Client: A phenylalanine stands out on a helix of my target, beside a methionine. The target is a helix-turn-helix DNA binding domain protein from Caudoviricetes, and I have a 77-residue minibinder for that site.

The target sequence: MPNAAEVEGQPLFPDVVVPLEGHDGNAFMIASRVRKALEKAGHREEAKTFFDDALSSDYMHLLDTVQKYVSI

The starting binder: GVEVTITVFNDGSEESKKRLRKARRNAKKIVKEKVPGIKEDMADEISDAIKDFFESVIEGKAPSPETTITFHNPRPQ

Co-folded model of the target and the binder:
């Protein structure tokens, strides 16, 4: 499963790494960490799009959206 | 462990939004008042998340008027 996902899906910004393990699982904590990382990497427009999408539905959607944008 | 719960009221009025914007500006101060002795980097991280929560509420996008952040140093309850 992880190997298949790594082969088939690449995040939009694979060099932007935002670890989730060992960090608080609150939706705003996760979304803010990813947004800030994208902004720091120079992806301000994508950070805004990410943030709005990530928080638009449930927690599973949040985690799916994170992995579409950055490496975890 | 330490748990920070933020509950807000926003009825869509300008007064409510003004109150929330003031709270957003003071997010780090609020965190430090709720958690005396918190490490600076942790206060910054929680403050940023709370600022984003306040903004989502102001914009009418927040799924709930309440959010709870748990952080550990060591593990929270």
């Amino acid at each position: 499963m992880p190997n298949a996902a790594e082969v088939e899906g690449q995040p939009l910004f694979p060099d932007v790494v935002v670890p989730l393990e060992g960090h608080d699982g609150n939706a705003f904590m996760i979304a803010s960490r990813v947004r800030k990382a994208l902004e720091k990497a120079g992806h301000r427009e994508e950070a805004k799009t990410f943030f709005d999408d990530a928080l638009s539905s449930d927690y599973m959607h949040l985690l799916d959206t994170v992995q579409k944008y950055v490496s975890i | 462990g330490v748990e920070v719960t933020i509950t807000v009221f926003n009825d869509g009025s300008e007064e409510s939004k003004k109150r929330l914007r003031k709270a957003r500006r003071n997010a780090k101060k609020i965190v430090k008042e709720k958690v005396p002795g918190i490490k600076e980097d942790m206060a910054d991280e929680i403050s940023d998340a709370i600022k984003d929560f306040f903004e989502s509420v102001i914009e009418g996008k927040a799924p709930s008027p309440e959010t709870t952040i748990t952080f550990h140093n060591p593990r929270p309850q």

How do they meet?

Consultant: Every structure and binding effect I describe is a computed prediction, not a measurement. The binder's second helix lies across target Phe28 and Met29, with acidic side chains reaching target Arg33, Arg35 and Lys36. Its second strand follows the target loop carrying Asp24 and Asn26. Each mutant is made from the best design so far, the template, and compared with it.

Client: Take Ala49Ile with Pro74Arg. Binder Ala49, on that second helix, rests against target Phe28 and Met29, while Pro74, in a binder loop, has no lasting contact.

Consultant: The pair is computed to be strongly unfavorable, and the mutant has no reliable placement on the target. Isoleucine may be too bulky where the helices meet, though this pair cannot separate the two changes.

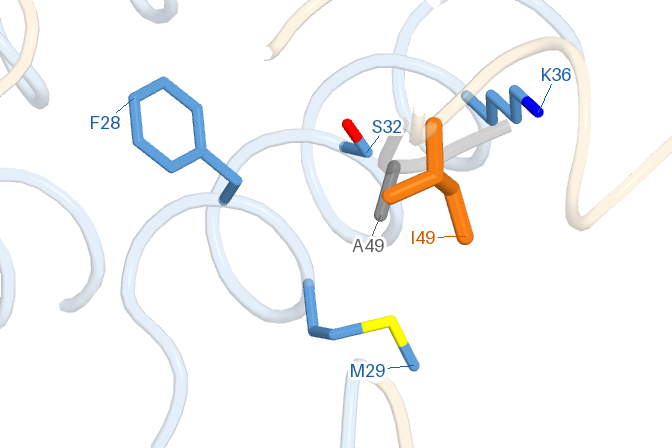
Ala49Ile near target Phe28, Met29, Ser32 and Lys36, with the old side chain gray, the new one orange and target residues blue. Only one of the repeated predictions is pictured each time, with dashes for its possible hydrogen bonds; the discussion ignores those that don't recur across predictions.

Client: What about Arg75Pro? That loop arginine makes no consistent contact with the target.

Consultant: It is computed to be about neutral, so the template stays. Proline finds no steady partner either, probably because this position lies outside the interface.

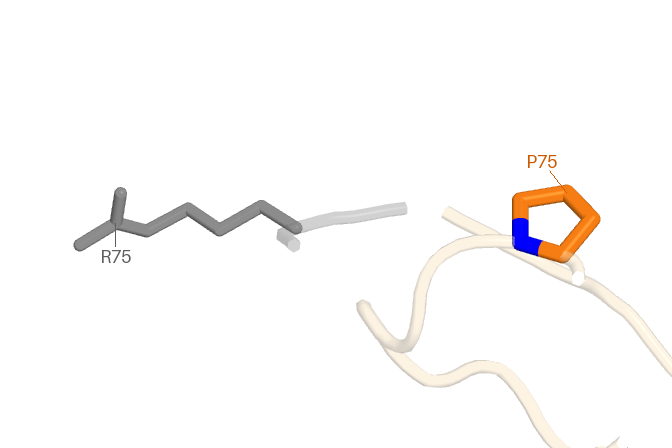
Arg75Pro, with the old binder laid onto the new pose and no target residue near enough to draw.

Client: And Ile69Lys with Phe71Trp, on the strand? Ile69 lies against target Asn26 and Met29, and Phe71 grazes target Asp24.

Consultant: Together they are computed to be unfavorable. The binder's position becomes uncertain, so contacts cannot explain it. A charge near Met29 or an oversized ring could each be responsible.

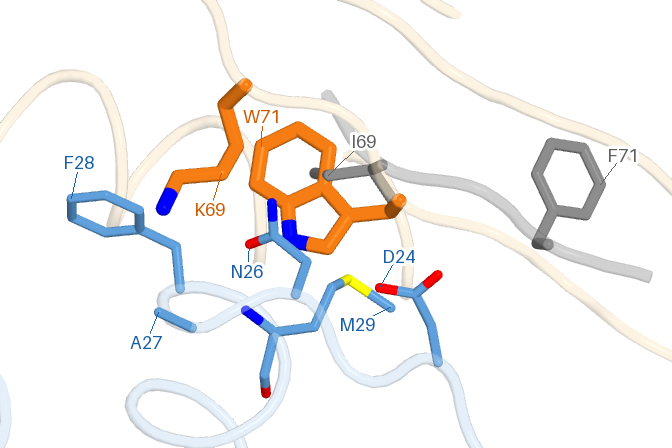
Ile69Lys and Phe71Trp laid onto the earlier pose, near target Asp24, Asn26, Phe28 and Met29.

Client: How about Ser56Tyr with Ile69Thr? Ser56 touches target Phe28 from the helix, and Ile69 meets target Asn26 and Met29.

Consultant: This mutant is computed to be favorable and becomes the template. Tyr56 lies against Phe28, Thr69 hydrogen-bonds to Asn26, and the binder shifts. Asn26 trades its bonds to binder Thr67 and Thr68 for a backbone bond with Thr70, and binder Phe71 settles onto Asn26 and Phe28. Binder Glu45 loses its salt bridge to target Arg33. More aromatic cover for Phe28 may explain the gain, but neither change can take sole credit.

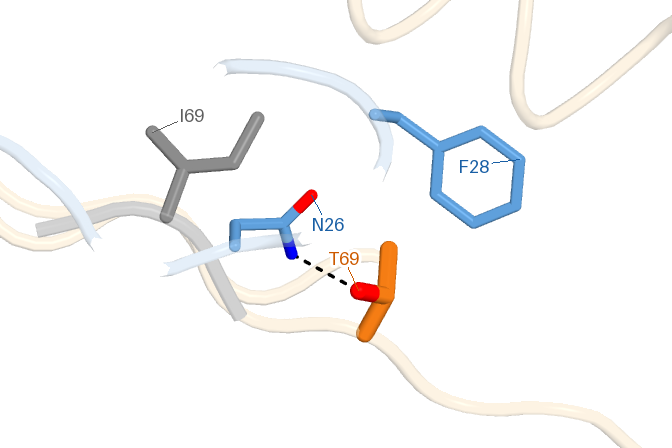
Ile69Thr beside target Asn26 and Phe28, with the old binder laid onto the new pose.

Client: What does Ala49Gln do? The alanine still sits against target Phe28 and Met29.

Consultant: Its effect is computed to be strongly unfavorable. No dependable complex emerges, plausibly because a long polar side chain cannot fit a small nonpolar space.

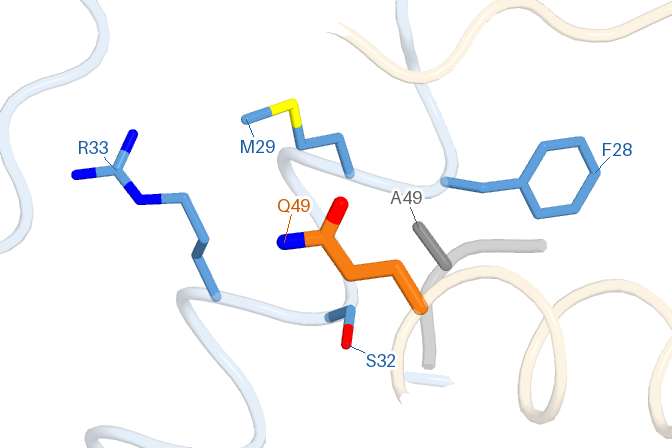
Ala49Gln among target Phe28, Met29, Ser32 and Arg33.

Client: Suppose Ala49Val, at that same contact, comes with Asp52Thr. Binder Asp52, a helical turn along, hydrogen-bonds to target Ser32, forms a salt bridge with Arg35 and touches Phe51.

Consultant: That is computed to be unfavorable. Val49 keeps the alanine's partners, and Thr52 touches target Phe28 and Phe51 but makes neither polar link. Binder Glu55 picks up Arg35 and Thr69 reaches Phe28, while Glu45 and Ile46 leave target Met29 and Phe71 leaves Phe28. Valine may nudge the helix away, or threonine may offer too little in place of the contacts with Ser32 and Arg35.

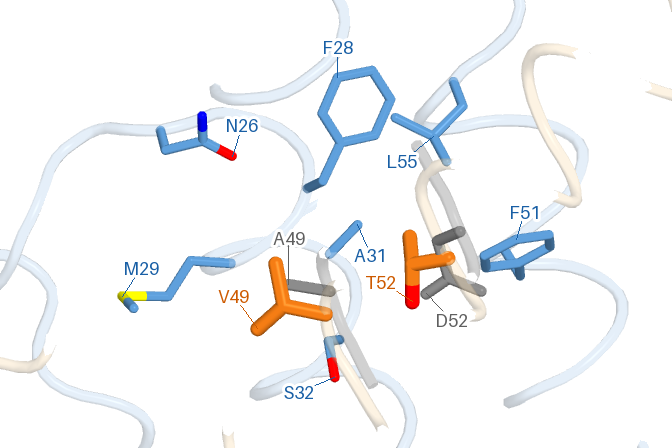
Ala49Val and Asp52Thr near target Phe28, Met29, Ser32 and Phe51.

Client: And Ala49Ile with His72Arg? Ala49 faces target Phe28 and Met29, and His72, on the strand, has a backbone hydrogen bond to target Asp24.

Consultant: The combination is computed to be strongly unfavorable, with no trustworthy binding arrangement. I suspect crowding at position 49, though the pair alone cannot show that.

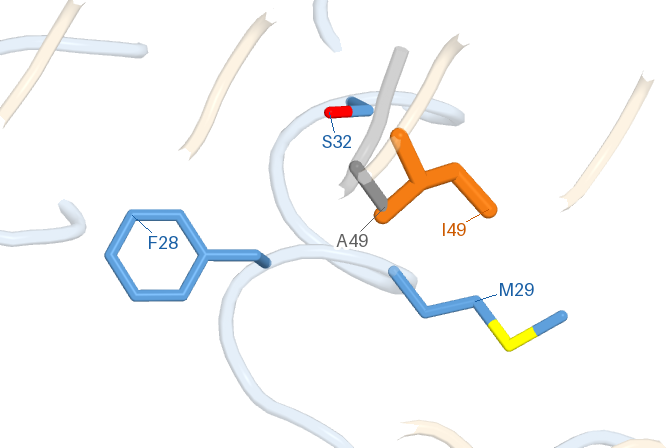
Ala49Ile in the double mutant, beside target Phe28, Met29 and Ser32.

Client: What about Ala49Ile alone, against target Phe28 and Met29?

Consultant: By itself it is also computed to be strongly unfavorable. The binder again lacks a clear position, so isoleucine suffices for the damage, probably by holding the helices apart.

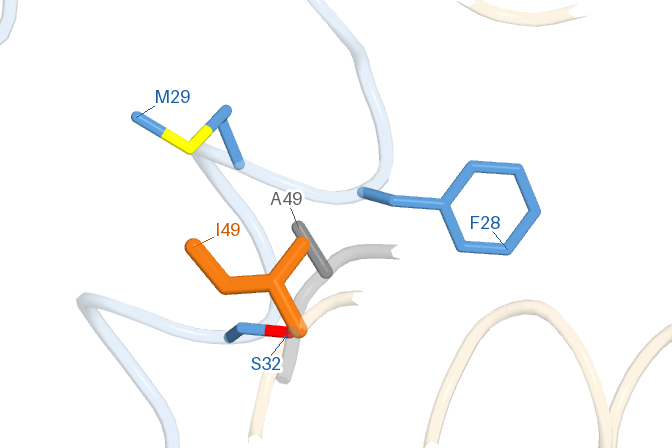
Ala49Ile alone, beside target Phe28, Met29 and Ser32.

Client: Consider Glu45Leu with Phe71Tyr. Glu45 touches target Met29 from the helix, and Phe71 contacts target Asn26, Phe28 and Met29.

Consultant: These changes are computed to be unfavorable. Leu45 touches Met29 and target Arg33, while Tyr71 keeps Asn26 and Met29 but loses Phe28. The hydroxyl may displace the ring, or removing an acid near Arg33 may be costly.

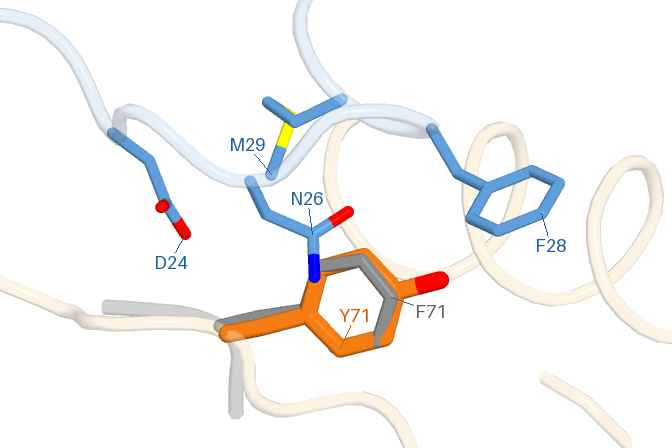
Phe71Tyr near target Asp24, Asn26, Phe28 and Met29.

Client: How does Ala49Gln with Phe71Leu fare? Both old residues touch target Phe28 and Met29, and Phe71 also meets Asn26.

Consultant: It is computed to be strongly unfavorable, and its placement is unresolved. Glutamine does that alone, so we learn little about leucine.

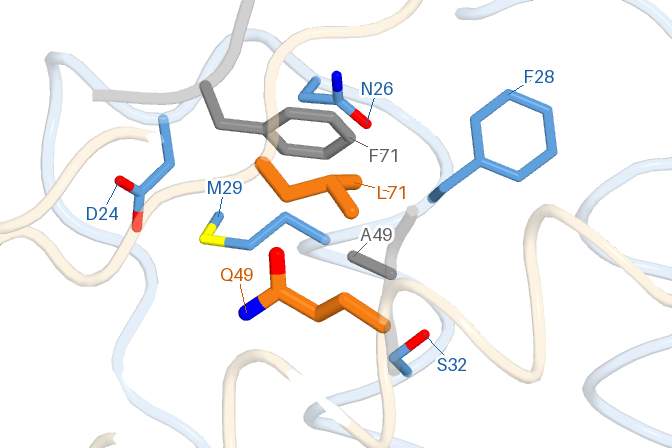
Ala49Gln and Phe71Leu near target Asn26, Phe28, Met29 and Ser32.

Client: And Phe71His alone, replacing the ring that meets target Asn26, Phe28 and Met29?

Consultant: Histidine there is computed to be unfavorable. It retains only Asn26, although binder Glu45 regains its salt bridge with target Arg33. Like tyrosine, it is more polar than phenylalanine, and so may suit this greasy patch less.

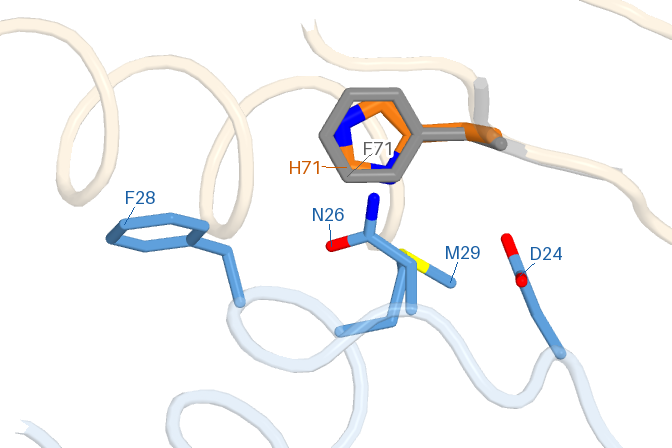
Phe71His near target Asp24, Asn26, Phe28 and Met29.

Client: How does Ala49Leu do, where the alanine's methyl meets target Phe28 and Met29?

Consultant: Leucine is computed to be strongly unfavorable, leaving the binder without a settled position. It suits helices well and is nonpolar, so size is the likelier problem.

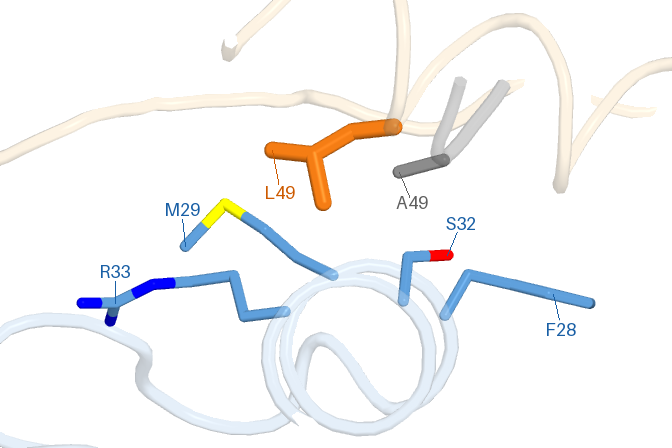
Ala49Leu among target Phe28, Met29, Ser32 and Arg33.

Client: What happens with Glu45Phe, where the glutamate leans on target Met29?

Consultant: The change is computed to be strongly unfavorable. With no convincing complex, there are no contacts to explain why. A rigid ring may fit poorly between Met29 and the target's nearby basic residues.

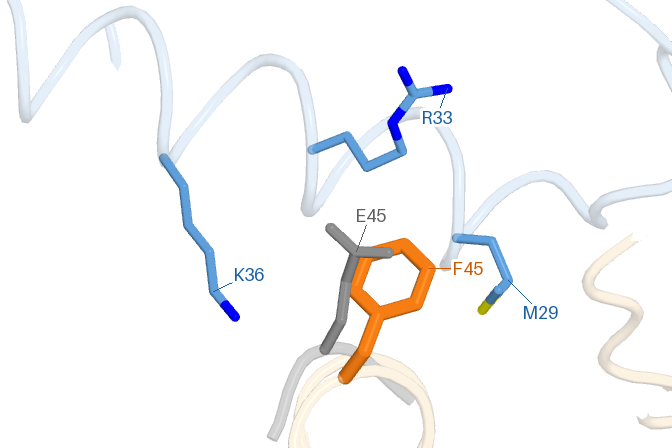
Glu45Phe beside target Met29, Arg33 and Lys36.

Client: Take Asp48Thr with His72Arg. Asp48, on the helix, forms a salt bridge with target Lys36, and His72 has its backbone bond to target Asp24.

Consultant: This pair is computed to be favorable, and both changes enter the template. Thr48 rests against Lys36, Arg72 keeps the backbone bond, and binder Glu45 recovers its salt bridge to target Arg33. That bridge, or a positive charge near Asp24, may outweigh the lost ion pair, but the contributions are not separated.

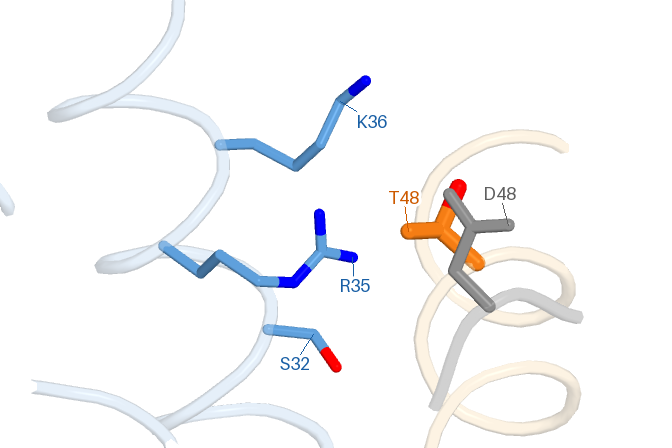
Asp48Thr near target Ser32, Arg35 and Lys36.

Client: What about Phe53Ile with Tyr56Lys? Both helix aromatics press against target Phe28.

Consultant: Replacing them is computed to be strongly unfavorable, and the binder cannot be placed with confidence. Phe28 probably needs that aromatic cover, though either loss could dominate.

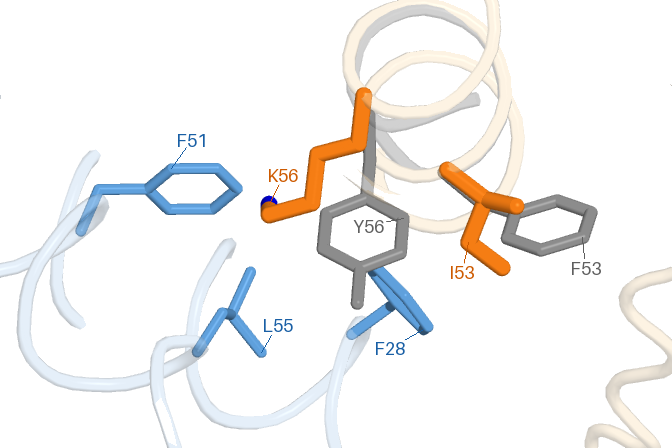
Phe53Ile and Tyr56Lys laid onto the earlier pose, near target Phe28, Phe51 and Leu55.

Client: And Asp52Phe? The binder's aspartate has polar links to target Ser32 and Arg35 and touches Phe51.

Consultant: Phenylalanine is computed to be favorable and joins the template. Its ring lies against all three. Binder Glu55 takes over the Arg35 salt bridge and touches target Lys48, and binder Tyr56 reaches Phe51. Binder Glu45, Thr48 and Ala49 lose packing with target Arg33, Lys36 and Met29, respectively. The ring likely buries more surface while a neighbor satisfies the arginine's charge.

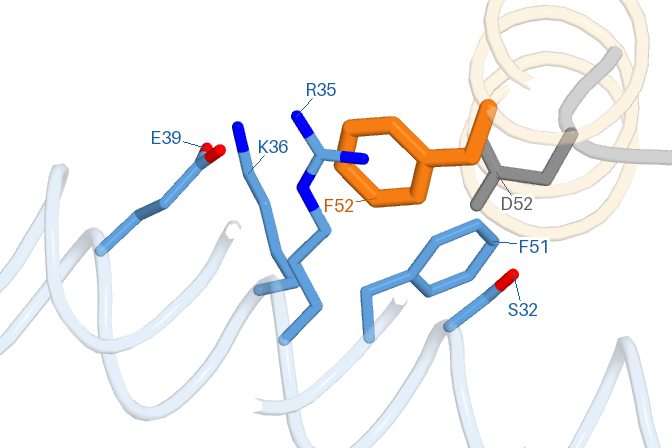
Asp52Phe among target Ser32, Arg35, Lys36, Glu39 and Phe51.

Client: Suppose Phe52Asp comes with Lys61Asp. Phe52 covers target Ser32, Arg35 and Phe51. Lys61, in a binder loop, forms a salt bridge with the target's own Asp52 but sits near target Lys48.

Consultant: That mutant is computed to be strongly unfavorable. The restored aspartate regains its old contacts, while Asp61 has no regular partner. Binder Ala49 returns to target Met29, and Thr69 and Phe71 to target Asn26, but Glu55 leaves Arg35 and Lys48, and Tyr56 leaves Phe51. Losing the ring and the loop's salt bridge may both contribute.

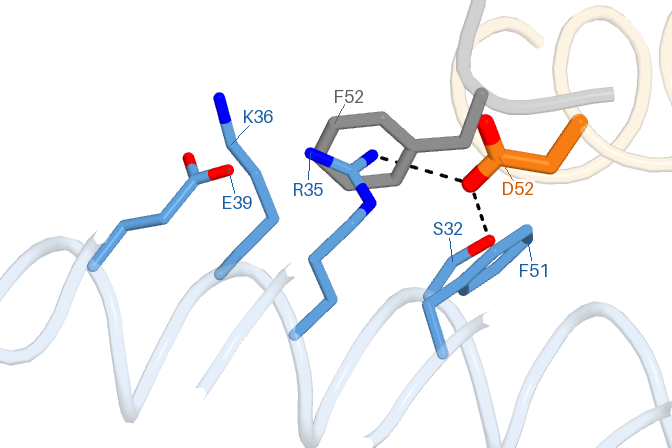
Phe52Asp among target Ser32, Arg35, Lys36, Glu39 and Phe51.

Client: How about Ala49Glu with Arg72Lys? Ala49 now only brushes target Met29 and Ser32, and Arg72 just reaches target Asp24 and Met29.

Consultant: Together they are computed to be strongly unfavorable. Glu49 meets Ser32, Lys72 lies against Asp24 and Met29, and binder Thr48 regains target Lys36, but binder Ile46 and Phe71 both lose Met29. A larger, charged residue at 49 may pry that patch open, although lysine's part is unknown.

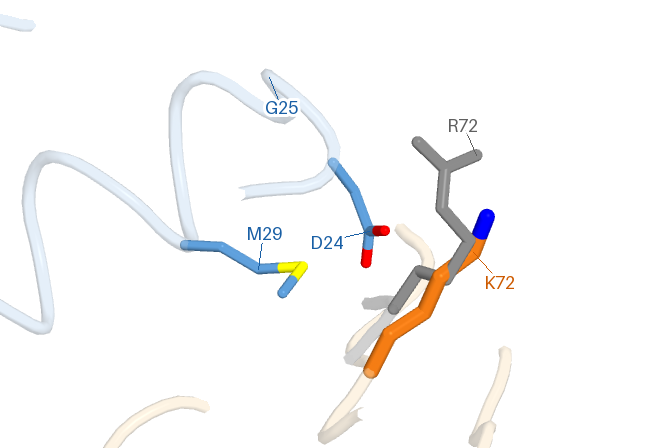
Arg72Lys near target Asp24, Gly25 and Met29.

Client: What does Glu55Tyr do? That helix glutamate pairs with target Arg35 and touches Lys48.

Consultant: It is computed to be strongly unfavorable. Tyr55 holds no lasting contact, and binder Tyr56 loses target Phe51 and Leu55, including a hydrogen bond to the Leu55 backbone. Binder Thr48, Ala49 and Thr69 regain target Lys36, Met29 and Asn26, respectively, but that apparently cannot make up for leaving Arg35 without its acid.

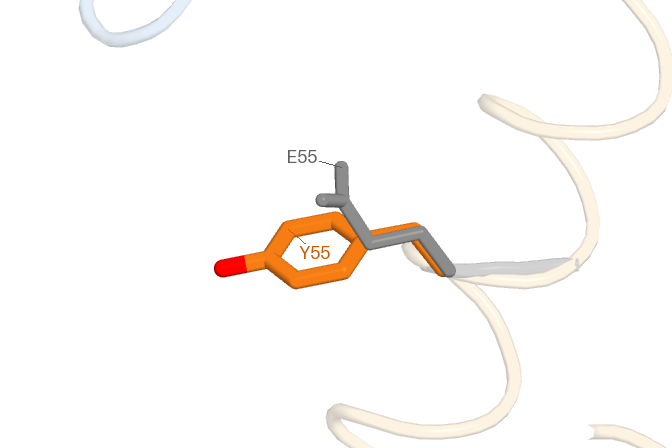
Glu55Tyr, with the old binder laid onto the new pose and no target residue near enough to draw.

Client: Which design comes out best overall?

Consultant: The template carrying Asp48Thr, Asp52Phe, Ser56Tyr, Ile69Thr and His72Arg. It is computed to be far more favorable than the start, with a confidently predicted interface.

Its sequence: GVEVTITVFNDGSEESKKRLRKARRNAKKIVKEKVPGIKEDMADEISTAIKFFFEYVIEGKAPSPETTTTFRNPRPQ

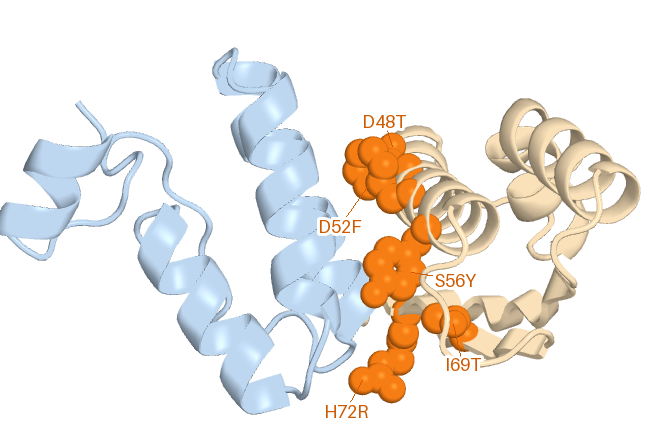
The whole final complex, with the target pale blue, the binder pale orange and side chains that differ from the start as orange spheres.

Client: So what does this target want from a binder?

Consultant: The predictions favor largely nonpolar cover for target Phe28 and Met29, with binder Phe53, Tyr56 and Thr69 on the first and Ile46 and Phe71 on the second. They favor a ring at binder position 52 against target Ser32, Arg35 and Phe51, with Tyr56 extending to target Phe51 and Leu55. Around the edge, binder Glu55, Glu59 and Lys61 pair with target Arg35, Lys48 and Asp52, respectively, and Thr70 has a backbone bond to target Asn26.

Binder position 49 fares best as alanine, since every mutant with something larger there is computed to be unfavorable. The predictions also argue against a more polar ring at 71, a bulky ring at 45, removing the aromatics at 53 and 56 together, and leaving target Arg35 without an acidic partner.